Reading a nanobody interface, substitution by substitution

The starting design is a 114-residue nanobody set against a bacterial DUF4825 domain-containing protein. Its CDR2 loop runs along a target strand, pairing backbone to backbone, while CDR1, CDR2 and framework side chains rest on a neighboring helix.

Target sequence, possibly one domain of the protein: MKKSAIAAFLLVMLSGCMSDSQAGTLFEYEGTLIGNNSDVLAIVNGIENGSSVEEIELHTKEKPYGLTIHYADVPDGKVERWTRENAGRLFTLIDNVEDVDMVIASETYAYSRKEMEKELGKSFDEVTTVDQWKEVQEWIN

Starting design: QVQLQESGGGLVQAGGSLRLSCAASGSFFYAEWKGWYRQAPGKQREFVAISFGNITIQAGSVKGRFTISRDNAKNTVYLQMNSLEPEDTAVYYCNVKIRGRDYWGQGTQVTVSA

Predicted complex (target, then binder):
């Protein structure tokens, strides 16, 4: 076991935080289409605060397609940060979703694929490796 | 071995309500998914709502009008349909997924008149 960083990393992995194997498992869903309900559900459950999800809405009658996720009992603090990171993950794994709304209590955190890509100067379609996938939250930073 | 029996369809005026039921048979029934799809004449079958654990997934077009629920003791899934409109007219199919396999009911007709 290594000292500060490695020991902390191993403790985090033992406490159920995302690991290399969990990261690789979620990336198996890269290329998902929003009409694939079971894959969308697996993705939503696997990203941050997925255990707090109560309801998912799929808005697929007309383009642009949208995904709305309703959360309950999420931890206080940094909500804007983790919802933005989750939006980036959703846009990376789900090819044809344009809009993601995350609803926490009475607040909606809304994200547009086109706007985020414009801000980043990158397309989420450029993520082709597990290493790039693990770095998505740093891209959004 | 798994059989699905839908009930509760019928003719209703716009603004009305219906409750669909889908009972599953089989002593080893463990569904990962229980849900509803519908198919209007001349259209492809479309997703309506799914129950999975404590999570529901629903089409945005039925949000606030339709509610999926279940009674695990009776192996039954329900679709409460409120504020029905003529565009909801379709055959509604029960779907369950057990160990990766999909099972479908025969369908129940819902007709919403103006």
């Amino acid at each position: 076991m290594k000292k500060s960083a490695i020991a902390a990393f191993l403790l985090v992995m033992l406490s159920g935080c995302m690991s290399d194997s969990q990261a690789g498992t979620l990336f198996e869903y890269e290329g998902t289409l929003i009409g694939n309900n079971s894959d969308v559900l697996a993705i939503v459950n696997g990203i941050e605060n997925g255990s707090s999800v109560e309801e998912i809405e799929l808005h697929t009658k007309e383009k642009p397609y949208g995904l709305t996720i309703h959360y309950a009992d999420v931890p206080d603090g940094k909500v804007e940060r983790w919802t933005r990171e989750n939006a980036g993950r959703l846009f990376t794994l789900i090819d044809n979703v344009e809009d993601v709304d995350m609803v926490i209590a009475s607040e909606t955190y809304a994200y547009s694929r086109k706007e985020m890509e414009k801000e980043l100067g990158k397309s989420f379609d450029e993520v082709t490796t597990v290493d790039q996938w693990k770095e998505v939250q740093e891209w959004i930073n | 071995q798994v059989q699905l029996q839908e009930s509760g369809g019928g003719l209703v005026q716009a603004g009305g309500s219906l409750r669909l039921s889908c009972a599953a048979s089989g002593s080893f029934f463990y569904a990962e998914w229980k849900g509803w799809y519908r198919q209007a004449p001349g259209k492809q079958r479309e997703f309506v709502a799914i129950s999975f654990g404590n999570i529901t997934i629903q089409a945005g077009s039925v949000k606030g009008r339709f509610t999926i629920s279940r009674d695990n003791a009776k192996n039954t899934v329900y679709l409460q349909m409120n504020s029905l409109e003529p565009e909801d007219t379709a055959v509604y199919y029960c779907n369950v997924k057990i160990r990766g396999r999909d099972y479908w009911g025969q369908g129940t007709q819902v007709t919403v008149s103006a």

Numbering is sequential along each chain, not by an antibody scheme. The target's helix presents Asn37, Ser38 and Leu41, and its strand runs from Val53 through Glu55, Ile56, Glu57 and Leu58. All structures and outcomes here are computed, and none is measured in a laboratory. Substitutions are always in the binder, and each variant is compared with the working design, the best so far.

1. Q: What does Trp33→Arg + Phe52→Tyr do to the starting design?

A: The modelled interface deteriorates. Trp33 in CDR1 covers target Asn37, Ser38 and Leu41, and Phe52 in CDR2 also touches that leucine. The variant has no reliable pose, so neither new side chain can be assigned contacts or blame.

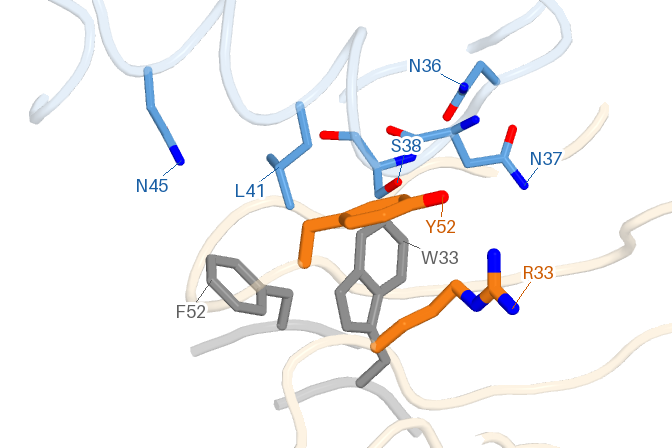
Trp33→Arg + Phe52→Tyr overlaid on the earlier pose near target Asn37, Ser38 and Leu41, with old side chains gray, new ones orange and target residues blue. Each close-up shows one of several predicted models, with close polar atoms joined by dashes; some don't hold up in repeat predictions, and the text doesn't count them.

2. Q: How does Trp33→Pro + Thr56→Asp fare?

A: The calculation disfavors it and finds no convincing placement. Proline removes the broad ring lying on the helix. Thr56 pairs with target Glu54 and Ile56 through its backbone, and an aspartate there may be repelled by the acidic strand.

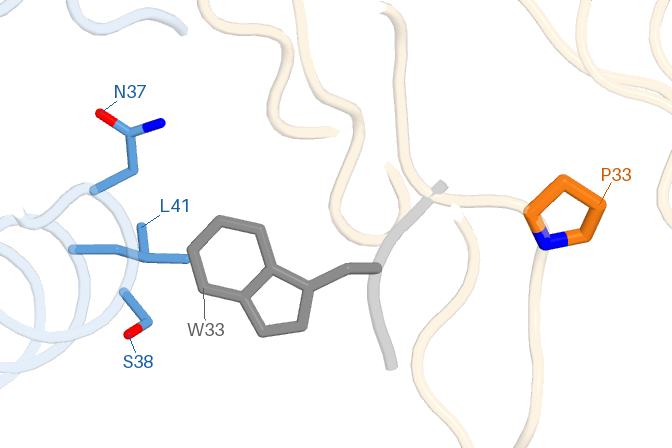
Trp33→Pro overlaid on the earlier pose, beside target Asn37, Ser38 and Leu41.

3. Q: What follows from Ile50→Met + Ile55→Leu, both in CDR2?

A: Predicted binding is weaker. Ile50 touches target Asn37, while Ile55 nestles against target Leu41, Val53 and Ile56. Both replacements remain hydrophobic, yet the pose becomes uncertain, leaving no contacts to explain why.

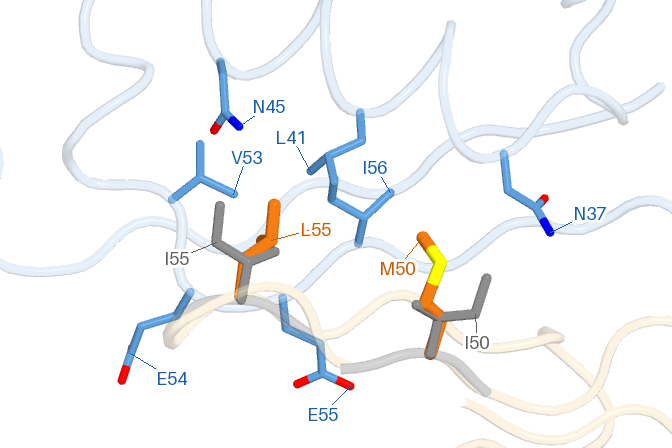
Ile50→Met + Ile55→Leu overlaid on the earlier pose, with target Asn37, Leu41, Val53 and Ile56.

4. Q: And Ile50→Leu + Ile55→Arg at the same positions?

A: This pair is predicted to be damaging, again without a dependable pose. Arginine plausibly suits the nonpolar patch under Ile55 poorly, though its effect cannot be separated from the leucine's.

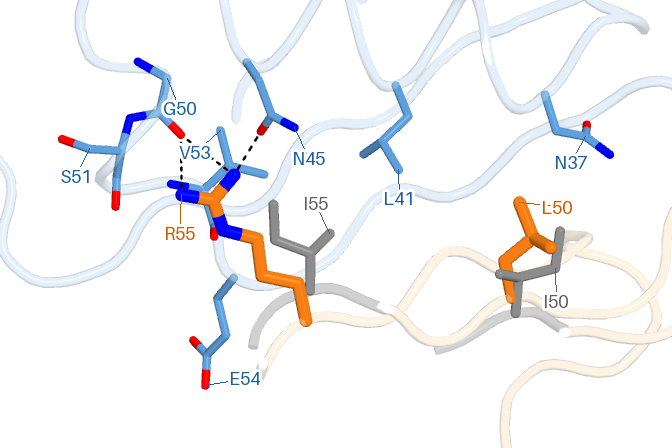
Ile50→Leu + Ile55→Arg near target Asn37, Leu41 and Val53.

5. Q: What happens with Thr56→Ile + Gln58→Ile in CDR2?

A: The modelled interface improves greatly. Both positions keep their backbone hydrogen bonds to the strand. Binder Ile56 adds packing on target Glu55, and Ile58 trades glutamine's hydrogen bond to Glu55 for packing on Glu55 and Glu57. Isoleucine favors strand geometry and can cover the carbon stems of glutamates, which may explain the gain. This pair enters the working design.

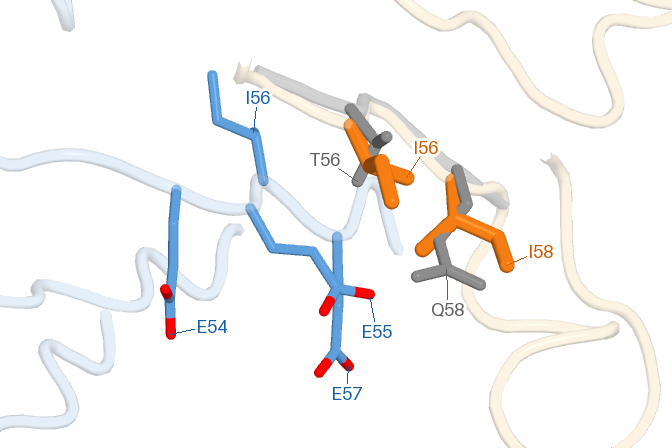
Thr56→Ile + Gln58→Ile along target Glu54, Glu55, Ile56 and Glu57.

6. Q: Where does Ile50→Leu + Ile55→Pro lead?

A: Predicted binding is much weaker. Leu50 loses the contact with target Asn37, as does the unchanged Trp33. Pro55 still touches target Leu41 and Val53 and adds Glu54, but its rigid ring may distort the approach to the paired strand.

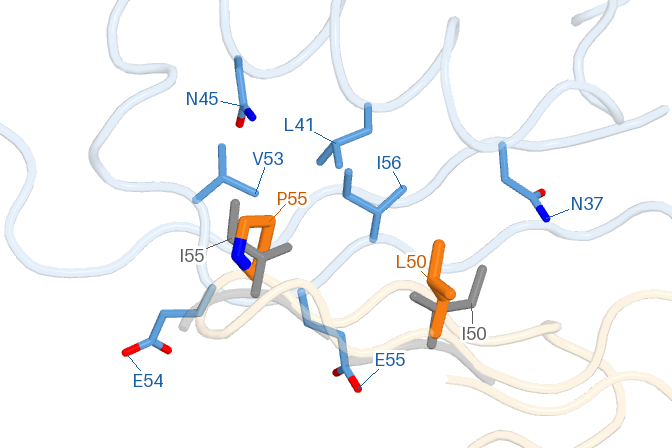
Ile50→Leu + Ile55→Pro among target Asn37, Leu41, Val53 and Glu54.

7. Q: What is the effect of Trp33→Tyr + Ile58→His?

A: It is strongly disfavored by the calculation. Tyr33 keeps target Ser38 but gives up Asn37 and Leu41. His58 retains the strand contacts and adds a hydrogen bond to target Glu55, while binder Ile56 slips off that glutamate. The new bond apparently does not offset the lost packing.

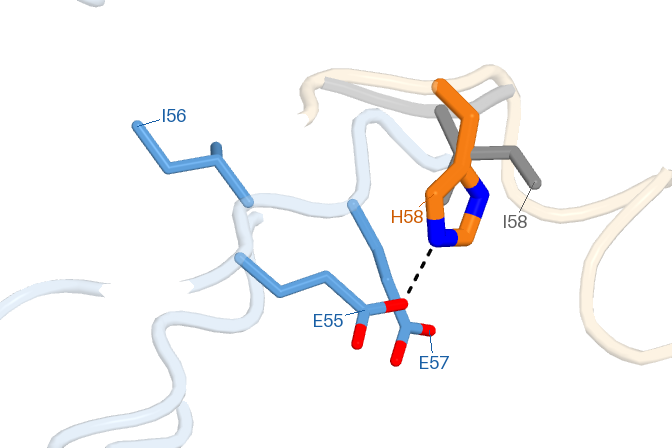
Ile58→His beside target Glu55, Ile56 and Glu57.

8. Q: How about Ile57→Met + Asp102→His?

A: The pair is predicted to be advantageous. Met57 in CDR2 keeps isoleucine's contacts with target Leu41, Ile56 and Leu58, and also reaches Asn37. Binder Lys97 gains a hydrogen bond to target Ser38, while Ile50 leaves Asn37. Position 102 in CDR3 has no lasting contact before or after, so methionine's flexible reach is the likelier cause, though it is not isolated. Both substitutions are carried forward.

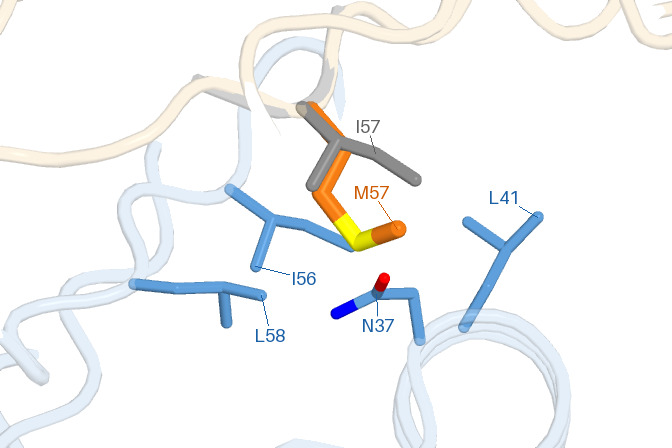
Ile57→Met with target Asn37, Leu41, Ile56 and Leu58.

9. Q: What comes of Phe52→Leu + Ile55→Thr?

A: The modelled interface deteriorates. Leu52 still touches target Leu41, but Thr55 and the unchanged Trp33 no longer do. Threonine keeps target Ile56 and swaps packing on Val53 for a hydrogen bond to its backbone. Thinner cover over Leu41 may be the cost.

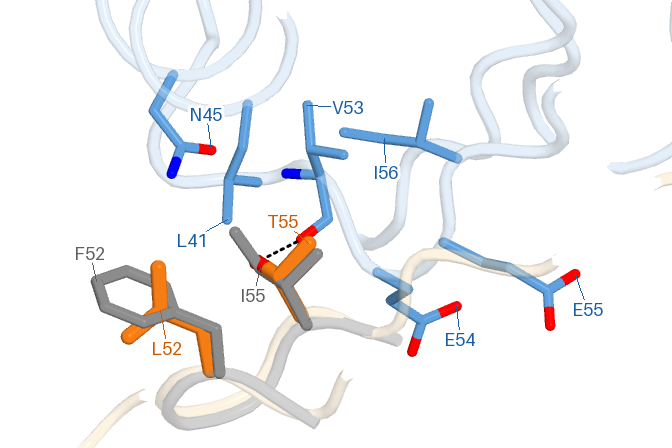
Phe52→Leu + Ile55→Thr around target Leu41, Val53 and Ile56.

10. Q: What does Met57→Phe + Ile58→Ser do?

A: Predicted binding is far weaker, and no trustworthy pose emerges. A rigid ring may not fit where methionine lies between helix and strand, and serine offers little to cover target Glu55 and Glu57. Either could be responsible.

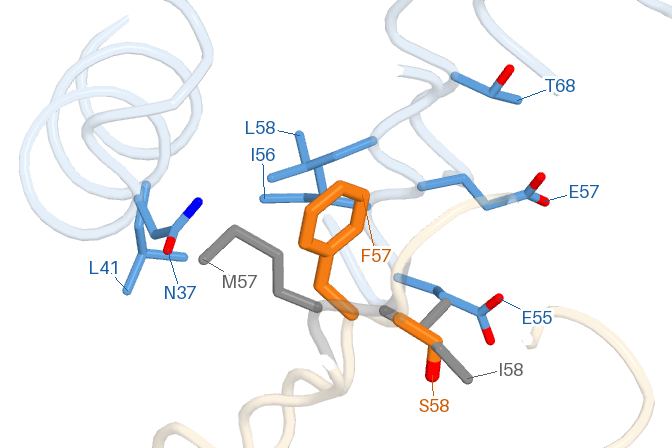
Met57→Phe + Ile58→Ser overlaid on the earlier pose, near target Leu41, Glu55, Glu57 and Leu58.

11. Q: How does Phe52→Tyr + Ile55→Thr compare?

A: It is predicted to be tolerated, with no real gain, so the working design stands. Tyr52 rests on target Leu41 as phenylalanine does. Thr55 again bonds to the backbone of target Val53, but now touches Leu41 as well as Ile56. Only position 52 differs from variant 9, suggesting that an aromatic ring serves better there than leucine.

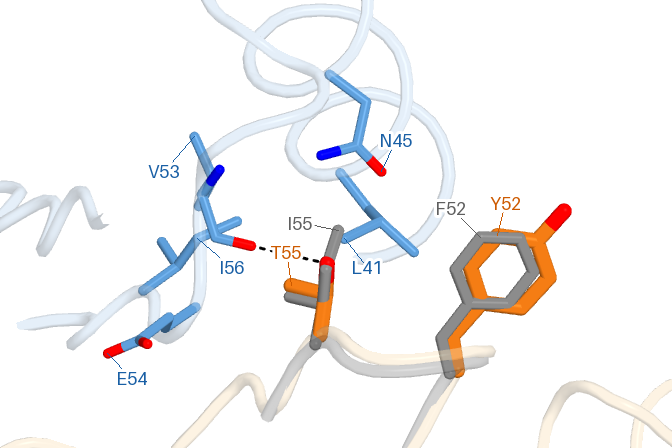
Phe52→Tyr + Ile55→Thr with target Leu41, Val53 and Ile56.

12. Q: What about Ile55→Leu + Lys97→Arg?

A: Predicted binding is essentially unchanged, and neither substitution is kept. Leu55 covers target Leu41, Val53 and Ile56 as isoleucine does, and Arg97 in CDR3 preserves the hydrogen bond to target Ser38. Variant 3's result may therefore reflect Met50 or the earlier background.

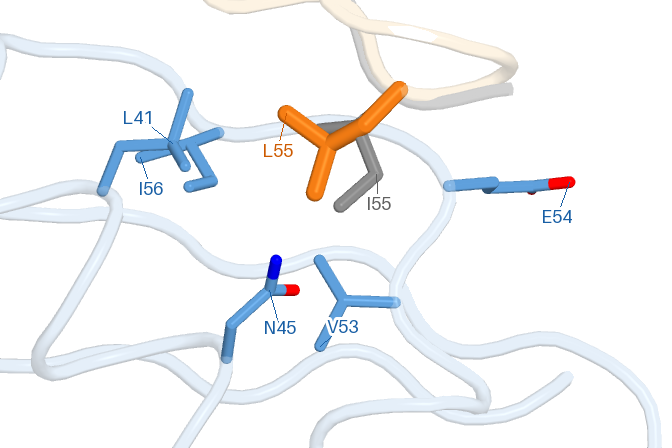
Ile55→Leu against target Leu41, Val53 and Ile56.

13. Q: How does the calculation treat Asn54→Asp + Ile58→Arg?

A: It disfavors the pair. Arg58 keeps the backbone pairing and forms a salt bridge with target Glu55, but loses the packing on Glu55 and Glu57. Position 54 only grazes target Glu54 either way, although aspartate brings like charges close. An exposed salt bridge may be worth less than the packing it replaces.

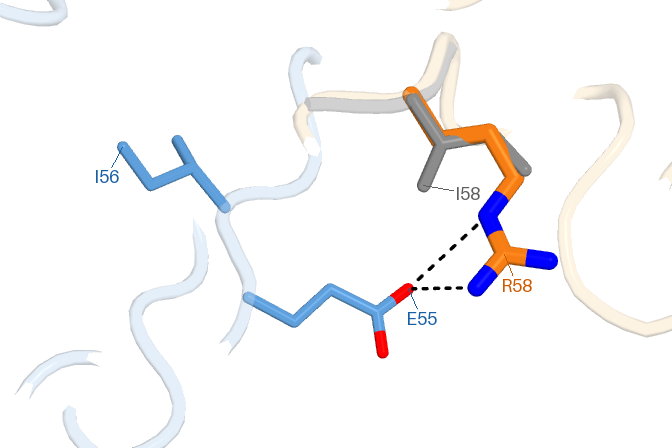
Ile58→Arg beside target Glu55 and Ile56, with the old binder overlaid on the new pose.

14. Q: What results from Ile55→Asn + Ile56→Met?

A: The modelled interface deteriorates sharply. Met56 preserves the backbone bonds and the packing on target Glu55. Asn55 hydrogen-bonds to target Asn45 but abandons Leu41, Val53 and Ile56. Uncovering that patch is the likelier cause, since the tolerated threonine of variant 11 still covers part of it.

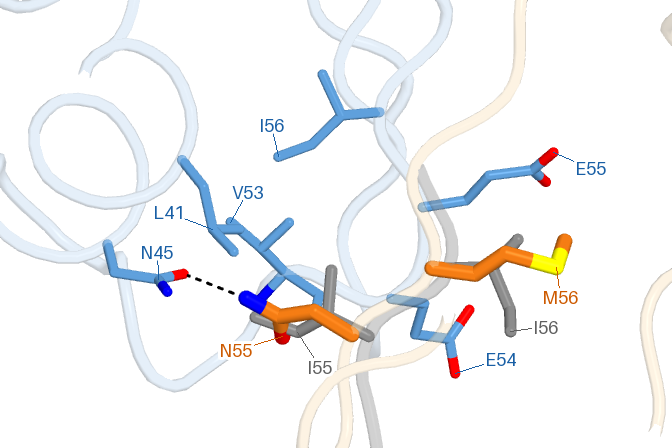
Ile55→Asn + Ile56→Met near target Leu41, Asn45, Val53 and Glu55.

15. Q: What happens with Trp33→Glu + Ile50→Val?

A: Predicted binding is stronger. Glu33 gives up target Asn37 but still packs on Ser38 and Leu41, and hydrogen-bonds to Ser38 as binder Lys97 stops doing so. Val50 just brushes target Asn37, where Ile50 has no steady contact, and binder Ile56 leaves target Glu55. Glutamate may suit this partly polar helix face, though valine could share the credit. The working design takes both.

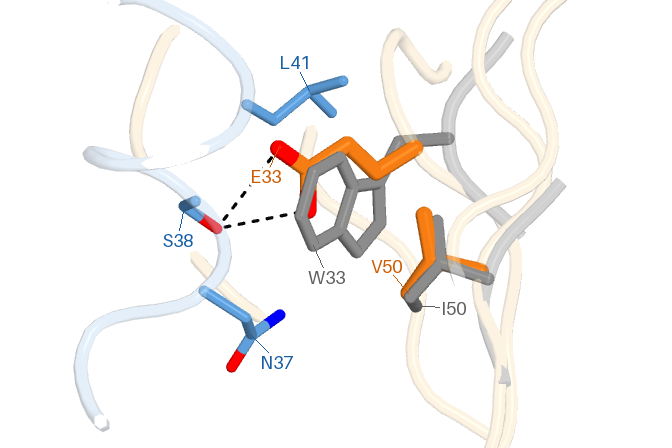
Trp33→Glu + Ile50→Val facing target Asn37, Ser38 and Leu41.

16. Q: What does Glu33→Gln + Phe52→Pro do?

A: The pair is predicted to be damaging. Gln33 loses target Ser38 and Leu41 and only skims Asn37, while Pro52 keeps contact with Leu41. Binder Met57 loses target Val40, although binder Ile56 regains Glu55. Either the missing carboxylate or the missing aromatic ring could account for this.

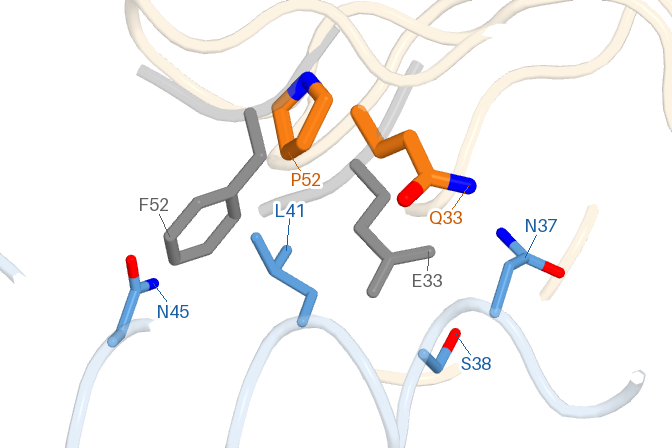
Glu33→Gln + Phe52→Pro by target Asn37, Ser38, Leu41 and Asn45.

The best design overall is variant 15, with a confidently modelled interface that the calculation favors far above the start. It carries Trp33→Glu + Ile50→Val + Thr56→Ile + Ile57→Met + Gln58→Ile + Asp102→His.

Final design: QVQLQESGGGLVQAGGSLRLSCAASGSFFYAEEKGWYRQAPGKQREFVAVSFGNIIMIAGSVKGRFTISRDNAKNTVYLQMNSLEPEDTAVYYCNVKIRGRHYWGQGTQVTVSA

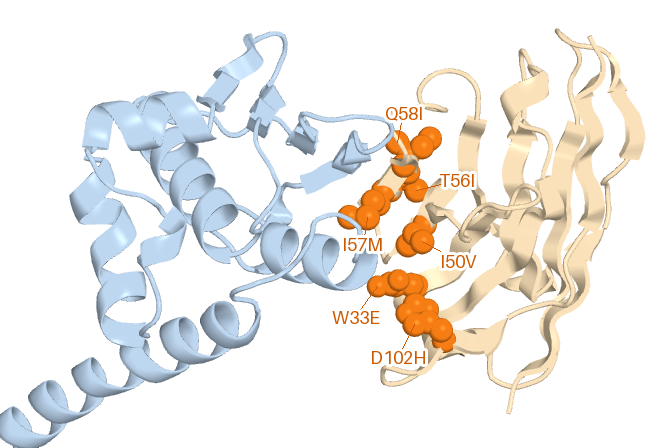
The whole final complex, with the target pale blue, the binder pale orange and side chains that differ from the start as orange spheres.

For this target, the predictions favor a binder that pairs with the strand through the backbones of positions 56, 58 and 60, with isoleucines at 56 and 58. The latter lies across target Glu55 and Glu57, to which framework Lys63 supplies salt bridges. Between strand and helix, they favor flexible Met57, an aromatic residue at 52, and isoleucine or leucine at 55, all touching target Leu41. On the helix, they favor Glu33, alongside Val50, bonding to target Ser38, while framework Tyr37 and Phe47 meet target Asn37.

The predictions argue against uncovering target Leu41, and against variants with proline at 33, 52 or 55, arginine or asparagine at 55, or a polar side chain at 58, even one that gains a hydrogen bond or salt bridge. Because substitutions come in pairs, most of these single-position preferences remain inferences.